# Nanobody interactions with a polymer-forming cytoskeletal protein

The target was a polymer-forming cytoskeletal protein from Planctomycetota.

Target sequence: MAENSGGNTVIGSDASFKGEITFEGAMRVDGKFEGKIHSKGKLSLGRTAEIQAEVNAAHVTIEGGFRGQVSAQDRVEIAATARVQGDIRSTKLVVAEGATLVGNVNVSPDALKGSAPVNPQQPRPPEPPRR

Starting nanobody, numbered sequentially along the chain: QVQLQESGGGVVGPGGSLRLACAFSGRTSSILLAAWFRQTPGEERDFVAAINWNDGSTSYGDFVEGRFTITRDNAKNTVNLQMNFLKPEDTADYYCAAFVLSSRGTLELYWGQGTQVTVSS

In silico complex, binder last:
Amino acid sequence: MAENSGGNTVIGSDASFKGEITFEGAMRVDGKFEGKIHSKGKLSLGRTAEIQAEVNAAHVTIEGGFRGQVSAQDRVEIAATARVQGDIRSTKLVVAEGATLVGNVNVSPDALKGSAPVNPQQPRPPEPPRR
Amino acid sequence: QVQLQESGGGVVGPGGSLRLACAFSGRTSSILLAAWFRQTPGEERDFVAAINWNDGSTSYGDFVEGRFTITRDNAKNTVNLQMNFLKPEDTADYYCAAFVLSSRGTLELYWGQGTQVTVSS
Repeated sequence: MAENSGGNTVIGSDASFKGEITFEGAMRVDGKFEGKIHSKGKLSLGRTAEIQAEVNAAHVTIEGGFRGQVSAQDRVEIAATARVQGDIRSTKLVVAEGATLVGNVNVSPDALKGSAPVNPQQPRPPEPPRR
Repeated sequence: QVQLQESGGGVVGPGGSLRLACAFSGRTSSILLAAWFRQTPGEERDFVAAINWNDGSTSYGDFVEGRFTITRDNAKNTVNLQMNFLKPEDTADYYCAAFVLSSRGTLELYWGQGTQVTVSS
């Protein structure tokens, strides 16, 4: 007997997922996601989140599990419940007592200089046809 | 709330083609990403393809090797998976999925019920 139907959460699959989400404004994630997330706004990873991703945003708040890379233009906040493994680049970082953070941290006024969008594989849409 | 319904599965010989469709209904304006997965009995679901709802960019599982193409039809609120050069190892239940931004600003994942693809000689 298989699991119940998938509802509003990611089924616990170990399959590789390489999708990209682009979003403006604010978004909160409370489930599982793997891939890339791009925004000029705020990303909040809730306490129940399990995220494996490359994240670019203005503000990132992490309360749950995260593996991968975060580049936040303005700030990263890591809550006491967070379990973070990977790299963080931001101009500001706040880490609450109790958080787990393992990896490389680059926090400075210049942290995001030289980390332009990955140009060998920029996340651009397909080139428009010639007029 | 978003509902997903797959169609287009069936039986085809090796080297053949099938086109799967996933119809979305409900709050479809909140879809951020649509995807296809597949599953064989006793195994975990494998990622097949995804399409970004904003800019249309696509990604594929390594095993696809250029044989499958995911596209979106805005007029019908559907996502299609064109599968060419099918092999027996492509036999599986195929599921569509959507990442949807809820009215509360929370990312949610919805699954369809699946459609069977069988590739046999």

All structures and effects on binding described here were computed, not measured.

## The CDR loops along the target's strands

The first variant changed the binder from L to W at position 32 in CDR1 and S to R at position 57 in CDR2. L32 had rested against target I21 and F23, while S57 grazed target E20. I'd call this pair a predicted loser for binding, and the starting design remained the template. No reliable bound structure emerged, so either larger side chain may have been hard to accommodate.

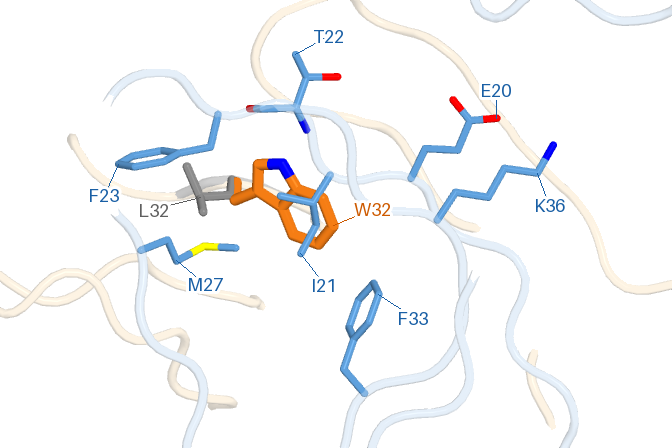
L32W overlaid on the template's pose near target I21 and F23, with the old side chain gray, the new one orange and target residues blue. In every panel, a dashed line is a polar contact in that particular model; the discussion ignores those that don't recur across predictions.

Next came D to S at position 55 in CDR2 and L to A at position 109 in CDR3. Binder D55 had brushed target T22, and L109 lay against target V10. This variant was a stronger predicted binder and became the template. S55 made no lasting contact, and A109 skimmed target S5 through T9. The pose shifted: binder D62 hydrogen-bonded to target S16 and binder T106 met target R28, while binder L33 and F99 left target F17. Smaller side chains may have allowed a better seating, though neither substitution was tested alone.

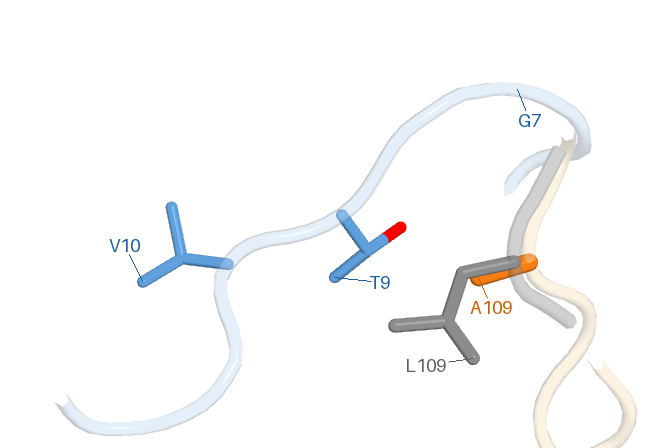
L109A beside target G7, T9 and V10.

L to Y at position 32 was then paired with G to R at position 105 in CDR3. Binder L32 had touched target I21 and F23, and G105 shared a backbone hydrogen bond with target R28. Think of this pair as a large downgrade to predicted binding. The complex could not be modelled with confidence. Tyrosine may have crowded the site, or arginine may have disturbed a backbone geometry that suited glycine.

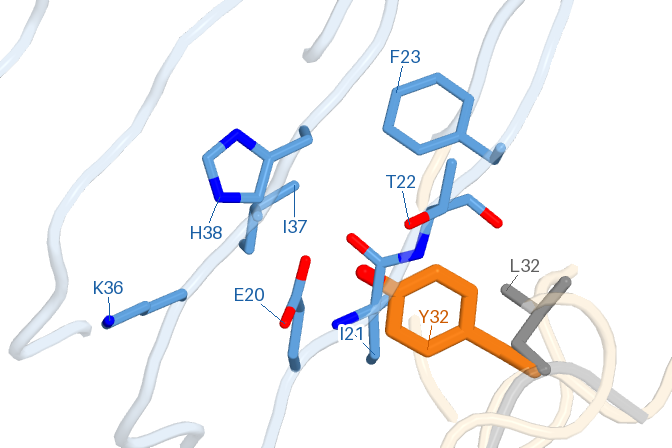
L32Y overlaid on the template's pose near target I21, T22 and F23.

## CDR3 and the target's hydrophobic side chains

Within CDR3, the next variant made F to H at position 99 and R to D at position 104. Binder F99 had contacted target I11, whereas R104 had no consistent partner. I'd call this variant a loser by a wide margin in the predictions. It gave no dependable pose. Histidine's polar ring probably suited isoleucine poorly, although the charge reversal could also have mattered.

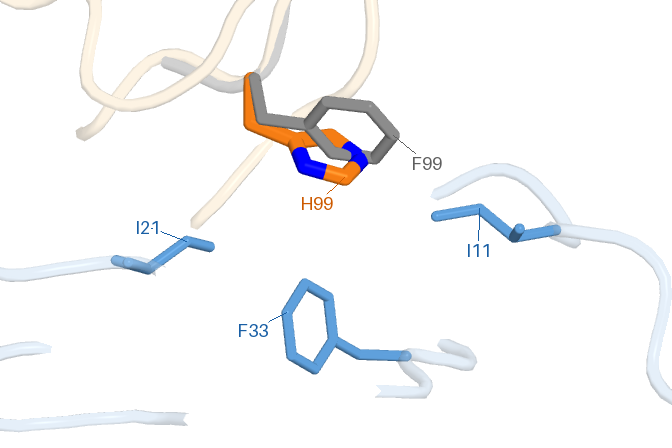
F99H overlaid on the template's pose near target I11, I21 and F33.

Another variant combined L to P at position 32 with F to L at position 99. These binder residues had touched target I21 and F23, and target I11, respectively. The result was a stronger binder in the model and became the template. P32 kept only I21, but L99 reached target I11, F17 and F33. As the pose moved, binder A35, F37 and F47 gained contacts with target F17, S16 and K18, respectively. Binder L33 left target I21, F47 left target F17, and S59 lost its hydrogen bond to target K18. Leucine may have fitted the hydrophobic cluster better than a rigid ring, but its effect was not separated from proline's.

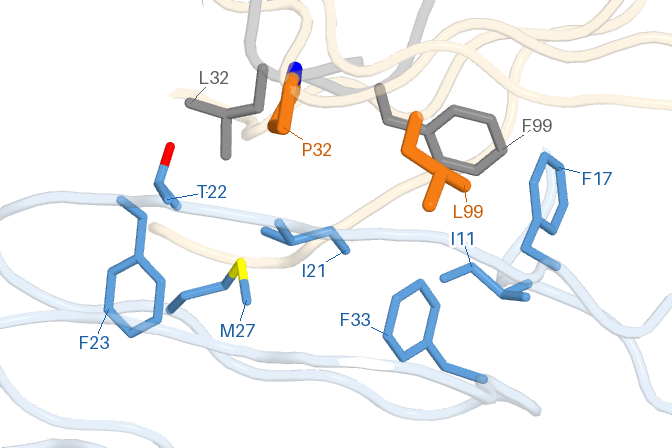
L32P and F99L among target I11, F17, I21 and F33.

L to H at position 101 came with L to V at position 107. Both binder leucines had touched target M27; L107 also met target I11 and V29 and hydrogen-bonded to R28, backbone to backbone. Think of these substitutions as a severe downgrade to computed binding. The binder's placement became uncertain. Polarity beside methionine, or valine's branching close to the paired backbone, might have been responsible.

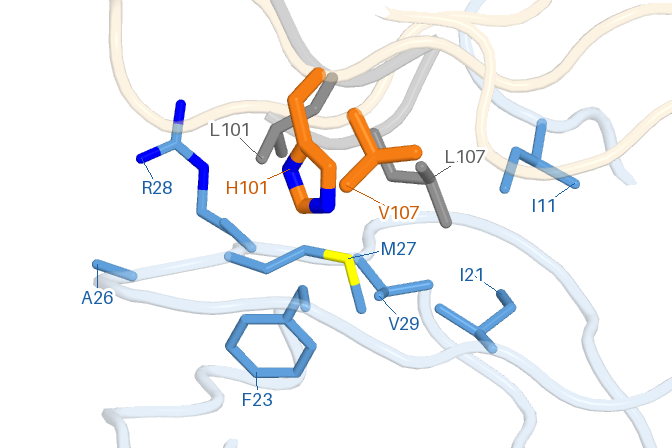
L107V and L101H overlaid on the template's pose near target M27, R28 and V29.

The binder next received L to Y at position 107 and Y to W at position 110. L107 had contacted target I11, M27, R28 and V29, and Y110 lay against target N8. I'd call this a heavy loser for predicted binding. No convincing complex was obtained. Both side chains grew, and a ring at 107 may have obstructed the backbone pairing.

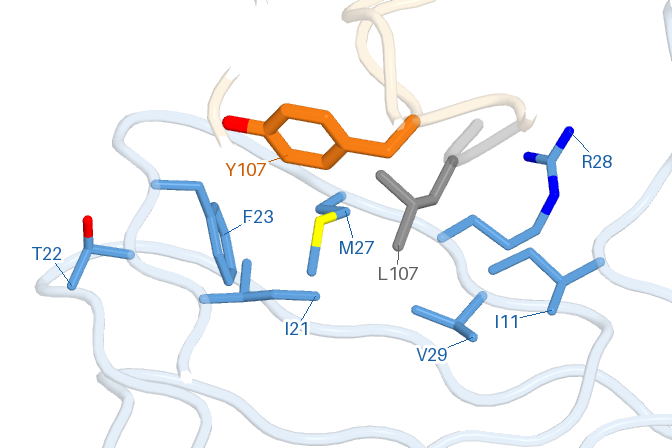
L107Y overlaid on the template's pose near target I11, M27 and V29.

L to A at position 99 was tried with G to Y at position 105. Binder L99 had sat among target I11, F17 and F33, while G105 bonded to the target's R28 backbone. Relative to the template, this was a far weaker predicted binder. Its pose was unresolved. Alanine may have left a cavity, and tyrosine may have strained the loop.

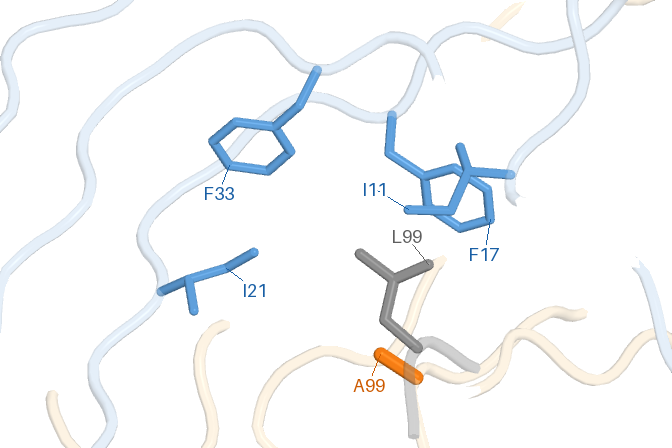
L99A overlaid on the template's pose near target I11, F17 and F33.

Then came P to L at position 32 and L to A at position 107. Binder P32 had touched target I21, and L107 had its contacts with target I11, M27, R28 and V29. Think of this pair as an upgrade to predicted binding; it became the template. The restored L32 reached target I21 and M27, and binder L33 regained target I21. A107 gave up I11 but kept M27, V29 and the backbone bond to R28. A smaller residue at 107 may have made room for L32 beside M27, though the two substitutions were not separated.

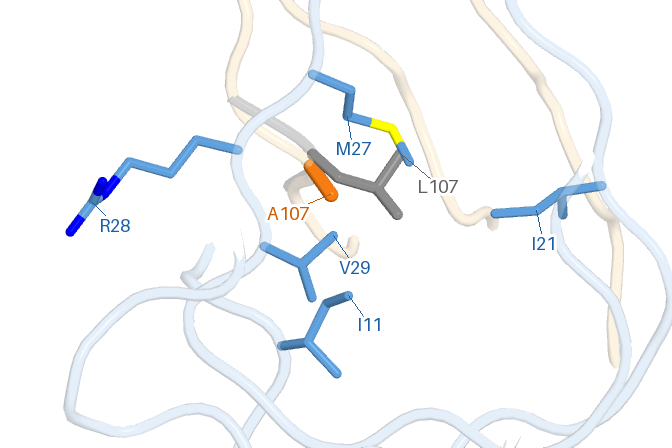
L107A beside target I11, M27, R28 and V29.

## CDR1 and the target strand from F17 to F23

L to F at position 33 accompanied A to S at position 109. Binder L33 had lain across target F17, G19 and I21. A109 by now touched target F17 and hydrogen-bonded through its backbone to target T9. I'd call this variant a major loser for modelled binding. No trustworthy pose was found. The ring may have been too bulky against the strand, or serine too polar beside F17.

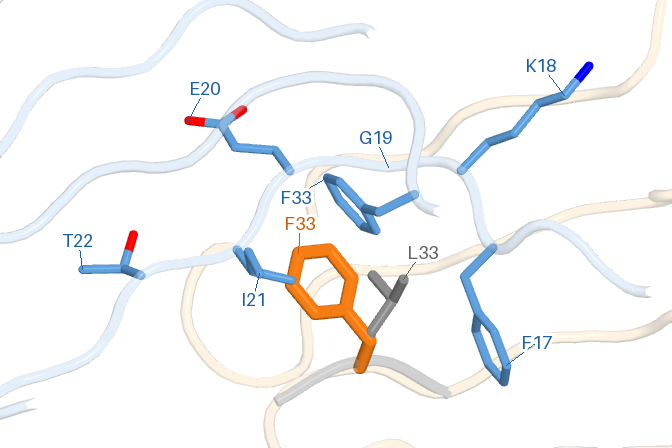
L33F overlaid on the template's pose near target F17, G19 and I21.

The next pair was L to Y at position 32 and S to K at position 57. Binder L32 had contacted target I21 and M27, and S57 hydrogen-bonded to target E20. This variant was predicted to be a much weaker binder than the template. It had no well-defined bound position. Lysine could in principle pair with glutamate, but any such benefit was apparently outweighed by its length or by tyrosine's bulk.

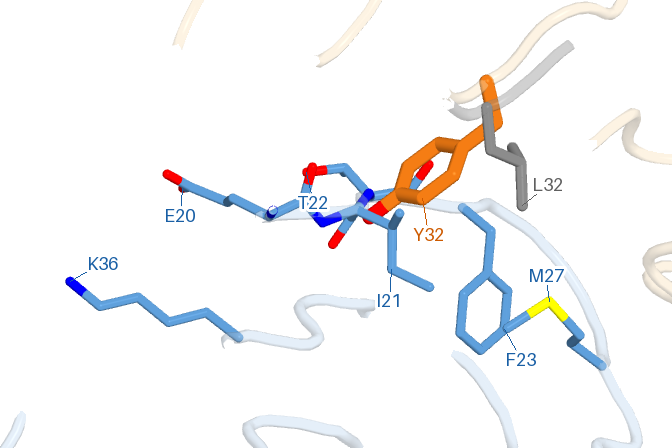
L32Y overlaid on the template's pose near target I21, F23 and M27.

The same sites then took L to E at position 32 and S to L at position 57, replacing the residues that met target I21, M27 and E20. Think of this as a steep downgrade to expected binding. The model could not place the binder reliably. Glutamate would bring charge to a nonpolar patch, and leucine could not reproduce serine's side-chain hydrogen bonding.

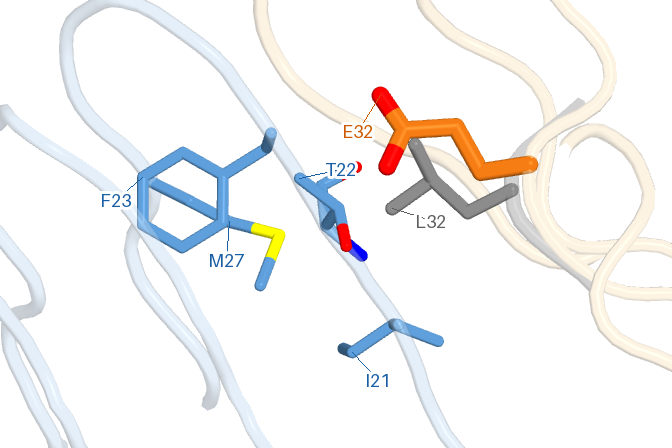
L32E overlaid on the template's pose near target I21, F23 and M27.

L to V at position 33 was combined with T to H at position 106. Binder L33 had spanned target F17, G19 and I21, while T106 only brushed target R28. I'd call this pair a loser for predicted binding, and by a long way. H106 settled against R28, but V33 retained only I21. Binder L32 also lost target M27, and binder L99 lost target F33. Valine was plausibly too short to cover the strand, though histidine may have contributed.

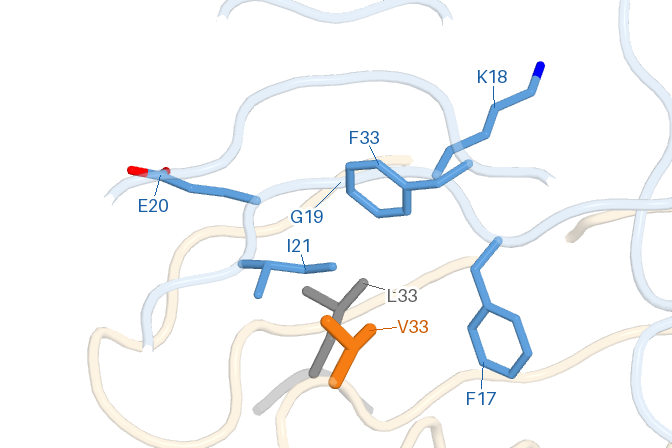
L33V beside target F17, G19 and I21.

## CDR3 between the target's strands and N-terminal loop

The following variant made L to Q at position 99 and A to Q at position 109. Binder L99 had contacted target I11, F17, I21 and F33, and A109 met target T9 and F17. Against the template, it was a far weaker binder by prediction. No credible pose resulted. Both polar amides would have faced hydrophobic surface, probably at a cost in lost hydration.

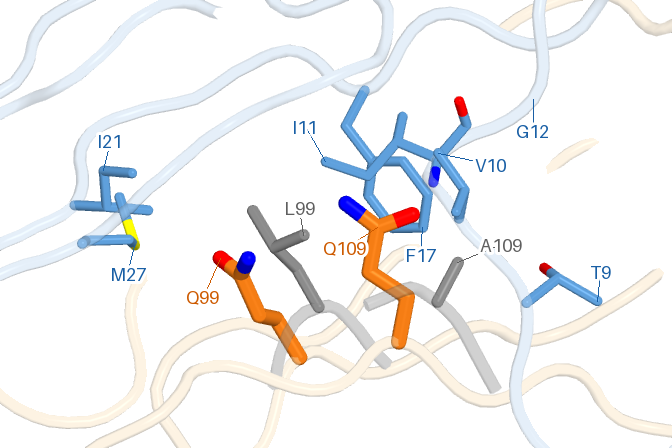
A109Q and L99Q overlaid on the template's pose near target T9, I11, F17 and I21.

L to I at position 33 went with A to L at position 107. Binder L33 had covered target F17, G19 and I21, while A107 touched target M27 and V29 and bonded to the R28 backbone. Think of this pair as a downgrade to computed binding. I33 traded F17 for target E20 and F33, and L107 added target I11. Binder L32, however, lost both target I21 and M27, suggesting that one or both new side chains displaced it.

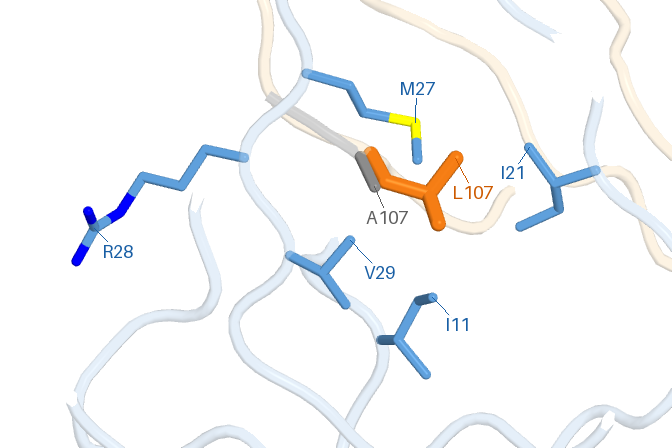
A107L beside target I11, M27, R28 and V29.

Another variant carried A to I at position 107 and Y to S at position 110. Binder A107 had met target M27, R28 and V29, and Y110 rested on target G7. I'd call it a loser with a large predicted deficit. I107 kept those contacts and added target I11, and S110 hydrogen-bonded to target N8, yet binder L32 lost target M27. Crowding at 107 or removal of the tyrosine ring may have outweighed the gains.

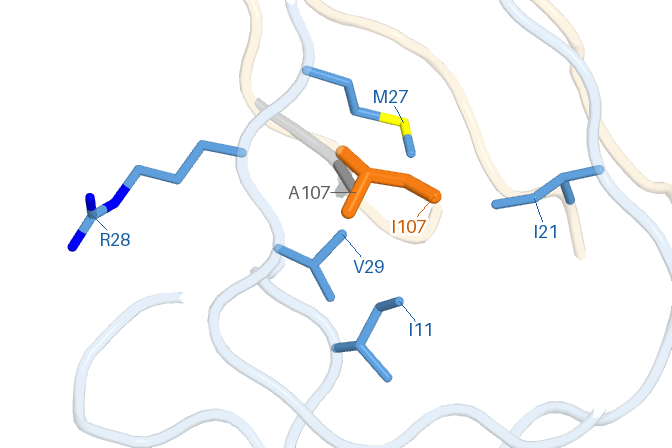
A107I beside target I11, M27, R28 and V29.

E to S at position 108 was paired with Y to S at position 110. Binder E108 had lightly touched target N8, T9 and I11, and Y110 lay on target G7. This variant was a weaker predicted binder than the template. S108 grazed T9 and I11, and S110 grazed N8. Binder L32 lost target M27, and binder W111 lost target F17. Tyrosine may have helped seat the loop; the loss of M27 here showed that this contact could break without any enlargement at 107.

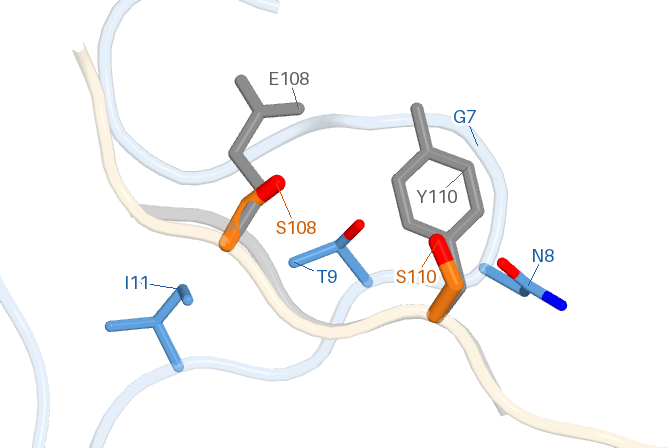
E108S and Y110S beside target G7, N8, T9 and I11.

## What this target wants from a binder

The best design carried D to S at position 55, F to L at position 99, L to A at position 107 and L to A at position 109, with leucine restored at 32. Its predicted binding was far better than the starting design's, and its interface was modelled with confidence.

Final nanobody: QVQLQESGGGVVGPGGSLRLACAFSGRTSSILLAAWFRQTPGEERDFVAAINWNSGSTSYGDFVEGRFTITRDNAKNTVNLQMNFLKPEDTADYYCAALVLSSRGTAEAYWGQGTQVTVSS

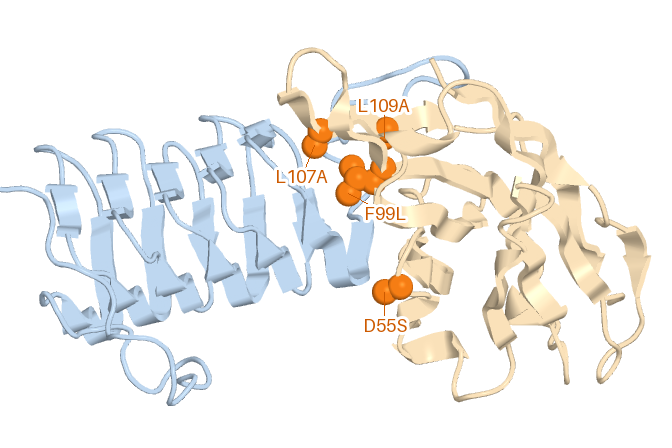
The final complex, with the target pale blue, the binder pale orange and side chains that differ from the start as orange spheres.

The predictions favored medium-sized aliphatic side chains against target I11, F17, I21, M27 and F33, supplied by binder leucines 32, 33, 99 and 101. Binder A35, F37, A97 and W111 completed the surface around target F17, while F47 met target K18.

They also favored small residues where the backbones paired: binder G105 and A107 at target R28, and binder A109 at target T9. Short polar side chains, binder N52 and S57, suited target E20, and binder Y110 covered target G7.

On these predictions, a designer should avoid large rings or charge at 32, other shapes at 33, polar or very small residues at 99, polar residues at 109, and added bulk at 57, 105 and 107. Because substitutions always came in pairs, these preferences remain inferences from patterns across variants.